# Reading the interface between a minibinder and a BTB domain

The target is a BTB domain-containing protein from Sordariomyceta.

Target sequence: MTNATVSQILDIVPDGDIILVVGPDKTKLRVKSMLLMAASKPFLAMLRLNWKEGHDMQQQNGPHEVSLPDDNATAMEIICAVIHFQNDKIPQTLPASDVLAVALAADKYDFLNAI

Starting minibinder: MSAFEKALKKILKSAPGDLTIEEILDLFAKGIAAFAEKEAGFEEDEDKEDYADFIEDFAKVLRLFRLMA

Co-folded model of the target and the binder:
């Protein structure tokens, strides 16, 4: 059986250099690490201070995966769309549960605090 | 859970369905105003510090939702 457990990568941007692997379903989001680091001090610390990941990204054959197993995939997808200026990927309406998830993720990662 | 998460759940609990970004911003503004009313009843400096931290957390999230508008 081919492709039985193939994870689909959702391109926030097609030229992204990392893949976020988010939540229990391991949702894969292709993103630009530079934009995450600019928008989030926790991601700046996570991605900049990991000298092994910096070297591994230069020496790996594909984009580096960053595991976020405790985070909400829908929330991260929305926030990443905002950070990457992908307005056509930003929903015009949200259920209250998704609003909560986005707010909690934005707070956890301190998104847009320094900007 | 945190005070921030509890307040968010309270603000969103009565939402009747899908919310537009403008409705989200309005709910958050009302939540901040309701919390400010509660803080006006506080007589101690310690309660005012907790309020300031709470408002700062909300302001960060409001900036994100304004970008979604």
């Amino acid at each position: 059986m081919t492709n039985a457990t193939v994870s689909q990568i959702l391109d926030i941007v097609p030229d992204g250099d990392i893949i976020l692997v988010v939540g229990p379903d391991k949702t894969k989001l292709r993103v630009k690490s530079m934009l995450l680091m600019a928008a989030s001090k926790p991601f700046l610390a996570m991605l900049r201070l990991n000298w092994k990941e910096g070297h591994d990204m230069q020496q790996q054959n594909g984009p580096h995966e960053v595991s976020l197993p405790d985070d909400n995939a829908t929330a991260m997808e929305i926030i990443c769309a905002v950070i990457h200026f992908q307005n056509d990927k930003i929903p015009q309406t949200l259920p209250a549960s998704d609003v909560l998830a986005v707010a909690l993720a934005a707070d956890k990662y301190d998104f847009l605090n320094a900007i | 859970m945190s005070a921030f998460e509890k307040a968010l759940k309270k603000i969103l609990k009565s939402a009747p369905g899908d919310l537009t970004i403008e409705e989200i911003l309005d709910l958050f503004a009302k939540g901040i105003a309701a919390f400010a009313e509660k803080e006006a009843g506080f007589e101690e400096d310690e309660d005012k510090e907790d309020y300031a931290d709470f408002i700062e957390d909300f302001a960060k999230v409001l900036r994100l939702f304004r970008l979604m508008a």

Every structure and binding outcome here is a computed prediction, not a laboratory measurement.

## Helices 2 and 3, and the interface rim

Q: Does I24F+R63G weaken or strengthen the binder's grip? In the starting sequence, our first working design, I24 rests on target L94 and V99, and R63 hydrogen-bonds to the backbone of target L112.

A: It greatly weakens the predicted grip. No reliable bound arrangement emerges. Phenylalanine may crowd the space isoleucine filled, though either swap could be responsible.

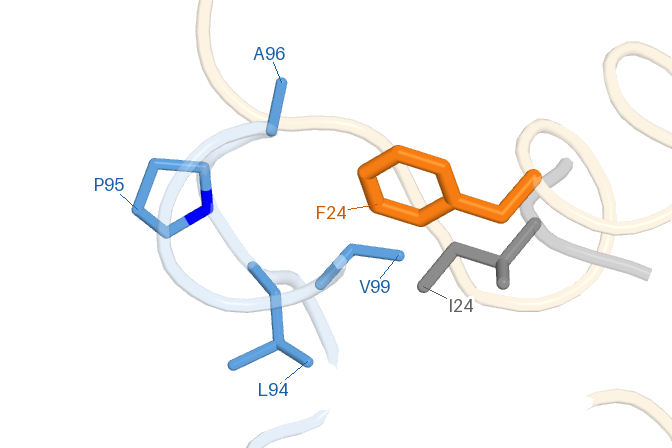
I24F beside target L94, A96 and V99, with the old side chain gray, the new one orange and target residues blue. These views use one predicted model apiece and draw its polar contacts as dashes; the text follows the consensus of the predictions, so the two can differ.

Q: How does E56R+K60M affect the bound state? Binder E56 has no lasting target contact, while K60 forms a salt bridge with target D110 and touches N113.

A: The modelled bound state is essentially unaltered, so the working design stays. R56 remains free, and M60 lies against target D107, D110, F111 and N113. Broader packing may offset the lost salt bridge.

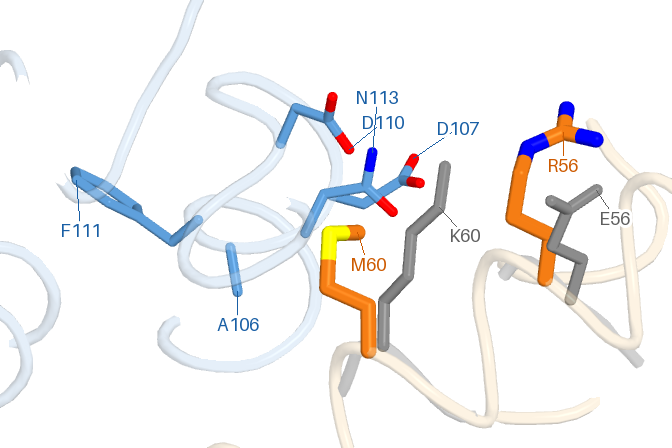
E56R+K60M with target D107, D110, F111 and N113.

Q: How would the binder fare with A40E+D45E+E49K+R63H? Only R63 engages the target, through its bond to L112.

A: Likely on par with the working design, which is retained. H63 merely grazes L112 and the other three make no steady contact, suggesting that this hydrogen bond is dispensable here.

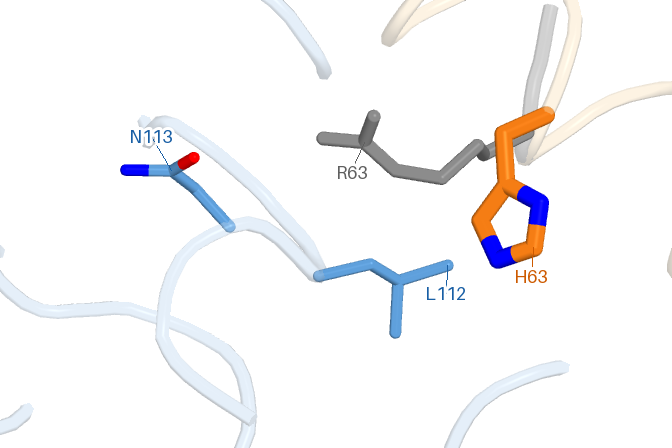
R63H near target L112 and N113.

## The short strand and the hydrophobic core

Q: Does E5K+L19Q loosen or tighten the grip? Binder E5 touches target L104, and L19 pairs backbone to backbone with target L94.

A: The predicted grip loosens drastically, leaving no trustworthy pose. Glutamine can make the same backbone bond, so the cause may be its polar side chain or the charge reversal at position 5.

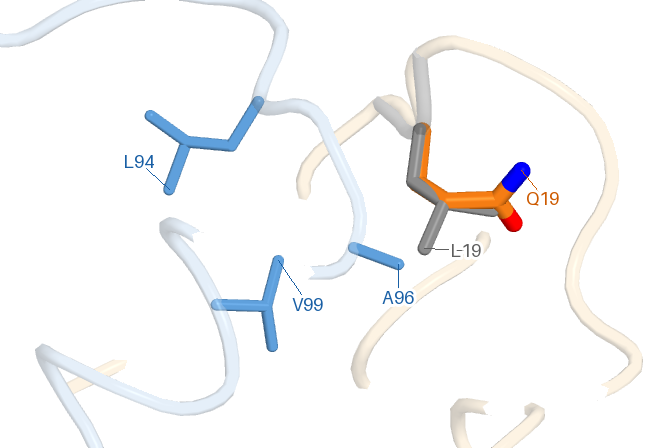
L19Q beside target L94, A96 and V99.

Q: What does E5M+L64K do to the bound state? Binder E5 meets target L104, while L64 nestles among target I79, V82 and L112.

A: It is predicted to be severely destabilised, and the binder cannot be placed with confidence. Burying a charged lysine among hydrophobic residues is a plausible cause, though that swap is not tested alone.

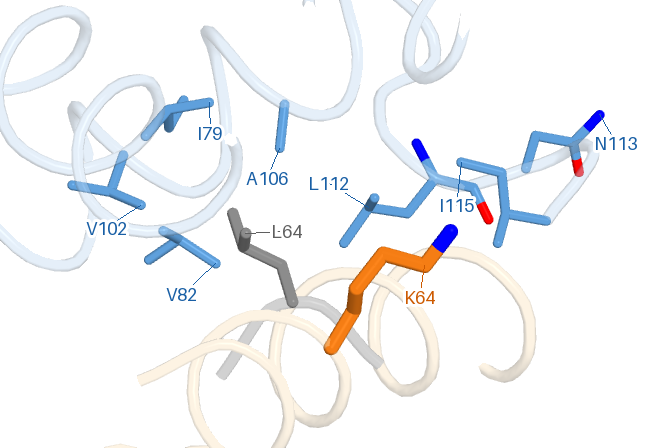
L64K overlaid on the working design's pose, near target I79, V82 and L112.

Q: How would F28L+K60W+F65W+L67V compare with the working design? Binder F28 touches target V99, K60 meets D110 and N113, F65 meets V99 and V102, and L67 meets V82 and L112.

A: Likely far worse, with no dependable complex to inspect. Two bulky tryptophans and two smaller side chains may spoil the fit, even though all are hydrophobic.

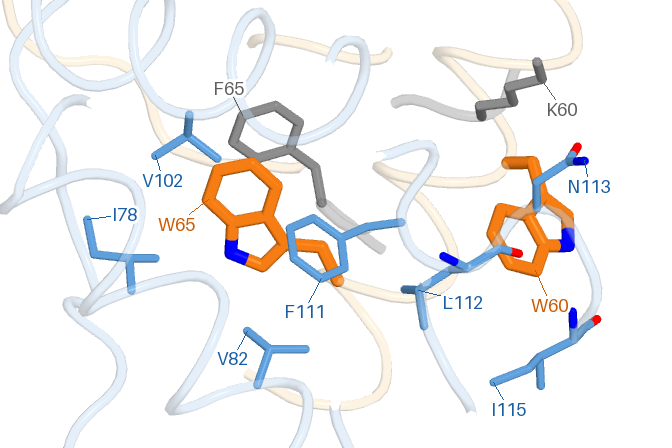
K60W+F65W overlaid on the working design's pose, near target V82, V102 and F111.

Q: Does L12G+V61L+L64A strengthen or weaken the hold? Binder L12 covers target A96, V99 and L100, V61 touches A103, and L64 sits against I79, V82 and L112.

A: It sharply weakens the computed hold, and no clear pose remains. Trimming two leucines probably leaves hollows that a larger residue at 61 cannot fill, and glycine may also loosen helix 1.

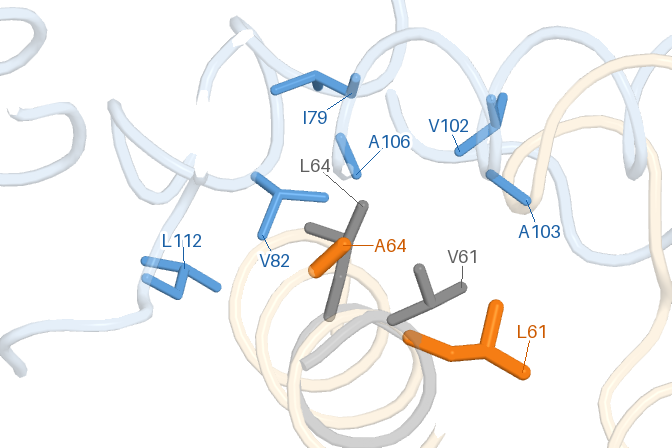
V61L+L64A overlaid on the working design's pose, near target I79, V82, A103 and L112.

Q: How does the bound state respond to F4G+D18A+R63Y+L64F? Binder F4 leans on target D107, D18 touches L94, R63 bonds to L112, and L64 meets I79, V82 and L112.

A: The modelled complex is destabilised. G4 and Y63 lose contact, A18 only brushes the target, and binder L8 leaves target A103 and L104. F64 keeps its neighbours and adds target V102, and binder G17 gains a backbone bond to target A96, but the losses apparently outweigh such gains.

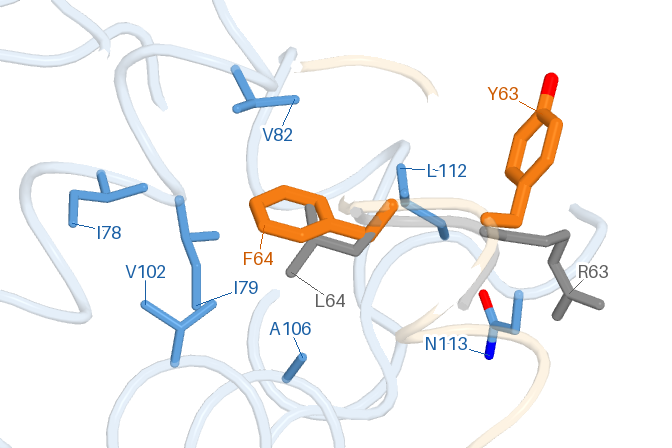
R63Y+L64F with target I79, V82, V102 and L112.

Q: How would a binder carrying L12N+L19I+M68A fare? Its L12 covers target A96, V99 and L100, L19 pairs with L94, and M68 lies against I78, V82 and I90.

A: Likely far worse than the working design, with no credible pose. Polar asparagine and small alanine probably strip hydrophobic packing from two separate patches.

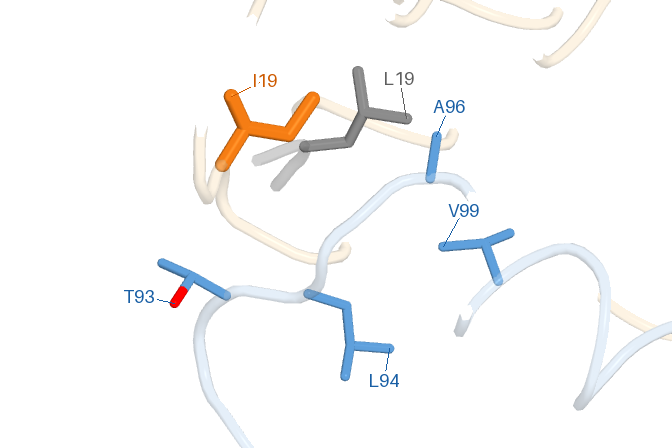
L19I beside target T93, L94, A96 and V99.

## Helix 1 and the target's acidic edge

Q: Does L8V+K9R+E56R+K60M weaken or strengthen the grip? Binder L8 touches target L100, A103 and L104, K9 touches L100, and K60 meets D110 and N113. E56 has no steady partner.

A: It strengthens the predicted grip, and this becomes the working design. V8 keeps target L100 and A103, R9 keeps L100, M60 spreads over A106, D107, D110 and F111, and binder F4 gains A103. Since E56R+K60M made little difference earlier, the helix 1 swaps seem to matter, alone or together with that pair. Perhaps the smaller valine lets F4 settle closer.

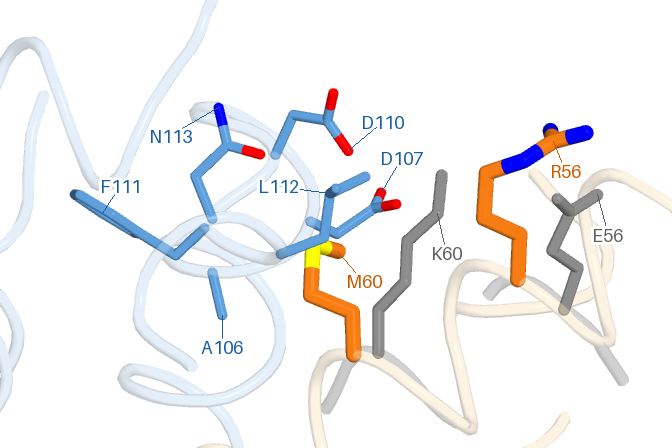
E56R+K60M with target A106, D107, D110 and F111.

Q: What is the impact of S14D+I55G on the bound state? Neither S14, in a binder loop, nor I55, in helix 3, steadily touches the target.

A: The computed bound state is stabilised, and both swaps are carried forward. Neither new residue engages the target, so the contacts do not explain the gain.

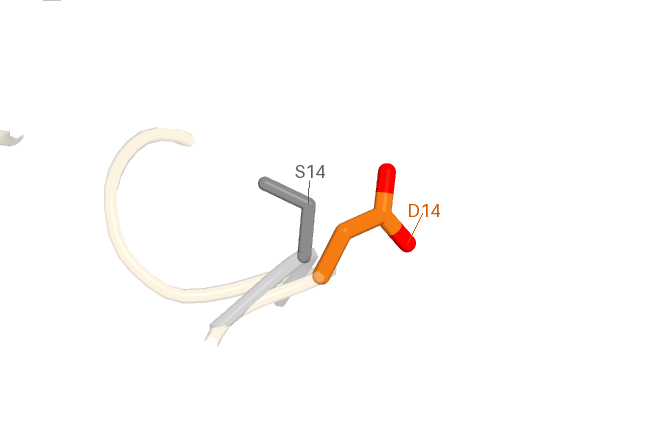
S14D, with no target residue close enough to draw.

Q: How would the binder fare if V8L+M60K restored two original residues? V8 touches target L100 and A103, and M60 now rests on target D110 and N113.

A: Likely worse than the working design. L8 regains target L104 and K60 regains its salt bridge to D110. This suggests that V8, M60 or both are useful, and that a salt bridge does not guarantee improvement.

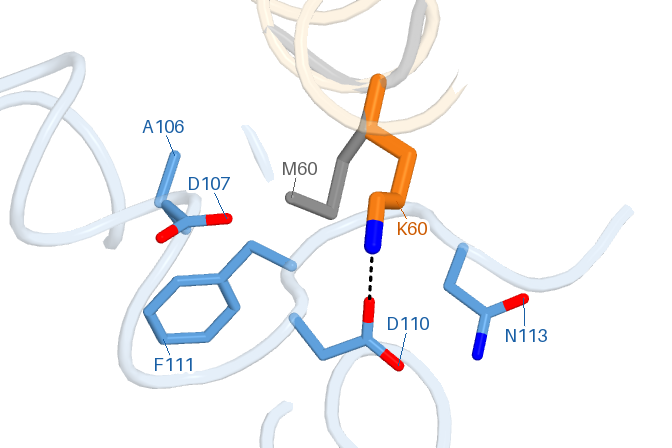
M60K near target D107, D110 and N113.

## Around target V99 and L112

Q: Does F28I+R63I tighten or loosen the hold? Binder F28 sits on target V99, while R63 now only grazes target L112.

A: The predicted hold loosens greatly. I28 loses V99, I63 still just skims L112, and binder F4 loses target L104. The shorter reach at 28 is a reasonable suspect, though not an isolated one.

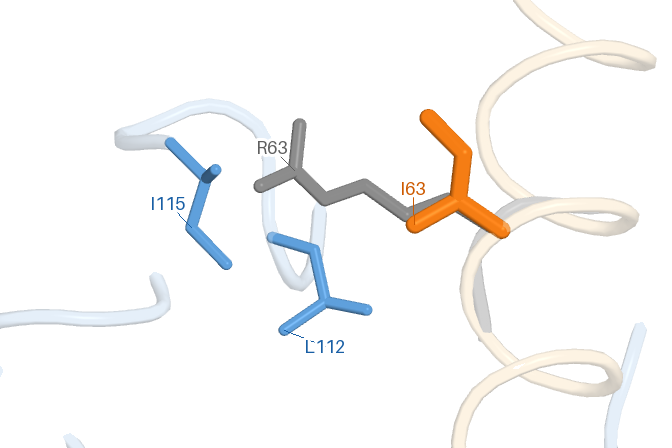
R63I beside target L112 and I115.

Q: How does E5A+G17Q+R63K affect the bound state? Binder E5 rests on target L104, G17 brushes L94, P95 and A96, and R63 brushes L112.

A: It is strongly destabilised in the prediction. Q17 and K63 hydrogen-bond to the backbones of target A96 and L112 respectively, and binder F28 gains target A103. However, A5 hardly reaches L104 and binder F4 loses it, so covering L104 may matter more than the new bonds.

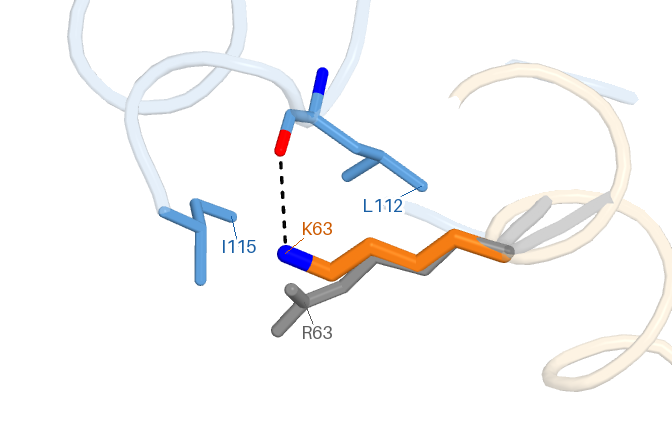
R63K beside target L112 and I115.

Q: Where would V8F+I24F+D57N stand against the working design? Binder V8 touches target L100 and A103, I24 touches L94 and V99, and D57 sits near the similarly charged target D107.

A: Likely far below it, with no reliable pose. Two added rings may overfill the interface, masking any benefit from removing the charge at 57.

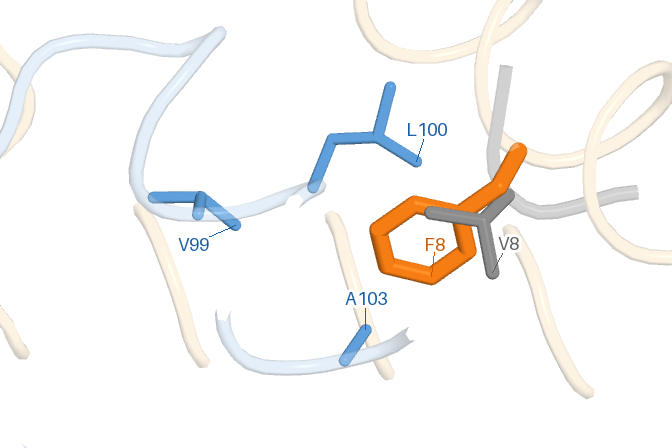
V8F beside target V99, L100 and A103.

Q: Does E5D+R63E strengthen or weaken the grip? Binder E5 lies against target L104, and R63 skims target L112.

A: It weakens the modelled grip. D5 and E63 keep much the same contacts, which leaves the result unexplained. Turning position 63 negative may be unhelpful near the target's acidic stretch.

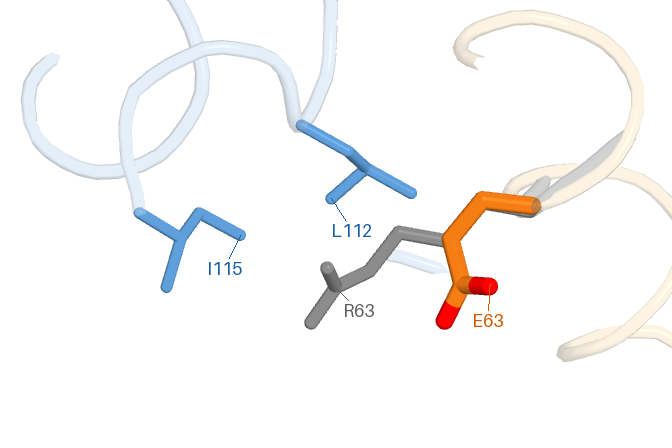
R63E beside target L112 and I115.

## Along helix 3, from target D107 to V82

Q: What does A52D+F54I+D57S do to the bound state? Binder A52 and F54 have no steady target partners, and D57 lies close to target D107.

A: The predicted bound state is stabilised, giving a new working design. S57 hydrogen-bonds to D107, binder G17 gains a backbone bond to target A96, and D52 and I54 make no lasting contact. Replacing charge repulsion with a hydrogen bond is a plausible reason, although the three swaps are not separated.

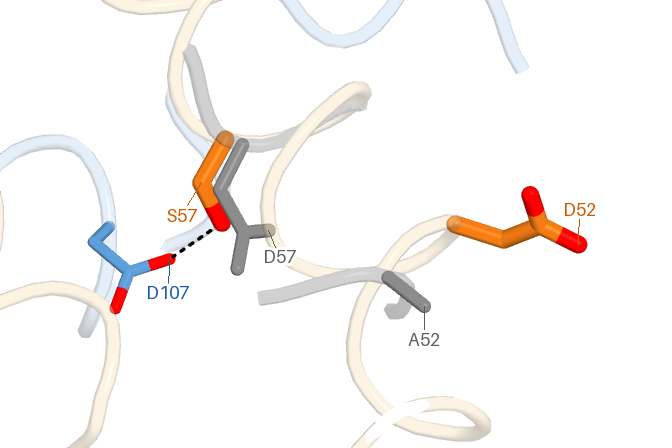
A52D+D57S with target D107.

Q: How would the binder fare with F4Y+L19F+L64V? Its F4 covers target A103, L104 and D107, L19 pairs with L94 and touches A96, and L64 meets I79, V82 and L112.

A: Likely worse than the working design. Y4 adds a hydrogen bond to the target's A103 backbone, F19 keeps its contacts, and binder R56 forms a salt bridge with target D110. But V64 only skims its pocket, binder G17 loses its bond to A96, and M60 leaves D107. Valine may be too short here.

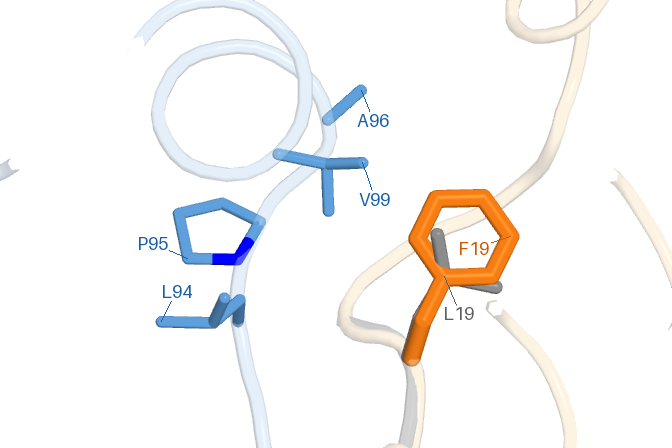
L19F beside target L94, P95, A96 and V99.

Q: Does R63L+L67Y loosen or tighten the grip? Binder R63 lightly touches target L112 and A114, and L67 rests on target V82.

A: It loosens the predicted grip. L63 grazes L112, Y67 trades V82 for target L112 and I115, and binder M60 loses target D107 and F111. The larger ring may nudge helix 3 out of its seat.

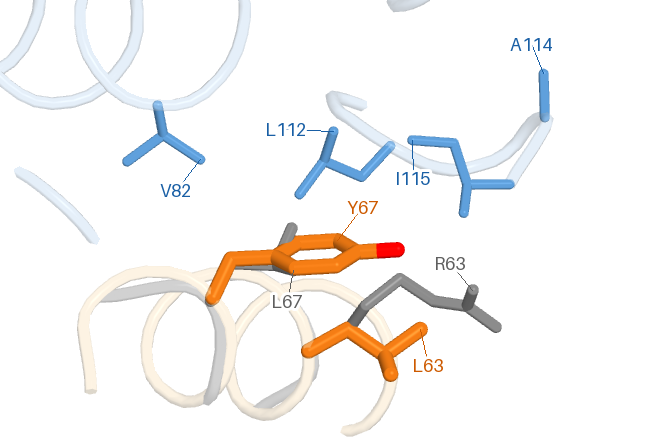
R63L+L67Y with target V82, L112, A114 and I115.

## The whole interface

The best design carries L8V+K9R+S14D+A52D+F54I+I55G+E56R+D57S+K60M. It is predicted to bind far better than the starting design, with a confidently modelled interface.

Final sequence: MSAFEKAVRKILKDAPGDLTIEEILDLFAKGIAAFAEKEAGFEEDEDKEDYDDIGRSFAMVLRLFRLMA

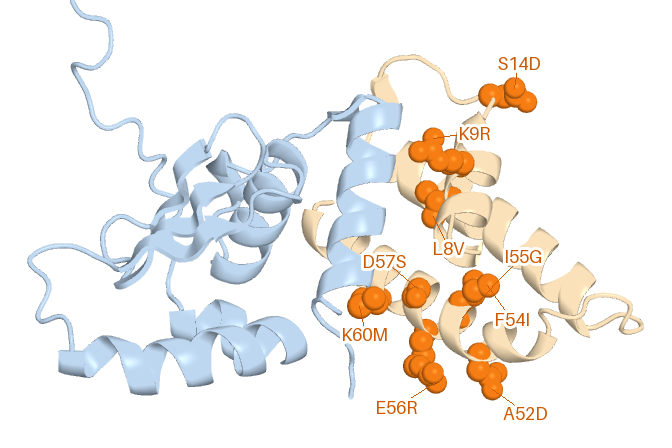
The final complex, with the target pale blue, the binder pale orange and side chains that differ from the start as orange spheres.

The predictions favor a hydrophobic face with closely fitted side chains. On binder helix 3, leucine at 64 fills the space among target I79, V82 and L112, with L67 and M68 also covering V82. Binder I24, F28 and F65 gather around target V99, and V61 meets A103. On helix 1, aromatic F4, compact V8 and aliphatic L12 follow the target helix from V99 to D107, while the long side chains of E5 and R9 cover L104 and L100.

At the edges, the predictions favor backbone hydrogen bonds from binder G17, L19 and I21 to target A96, L94 and Q92 respectively. Beside target D107 and D110, they favor uncharged partners: a small hydrogen-bond donor such as serine at 57, and a flexible methionine at 60.

Because every trial combines swaps, the cautions are inferences. The predictions disfavor designs with a charged, smaller or aromatic residue at binder position 64, a tiny or polar one at 12, or no ring at 4 or 28. They also disfavor designs with added bulk at 8, 24, 65 or 67, and suggest keeping acidic side chains away from target D107. In these models, an extra hydrogen bond or salt bridge does not appear to repay lost hydrophobic packing.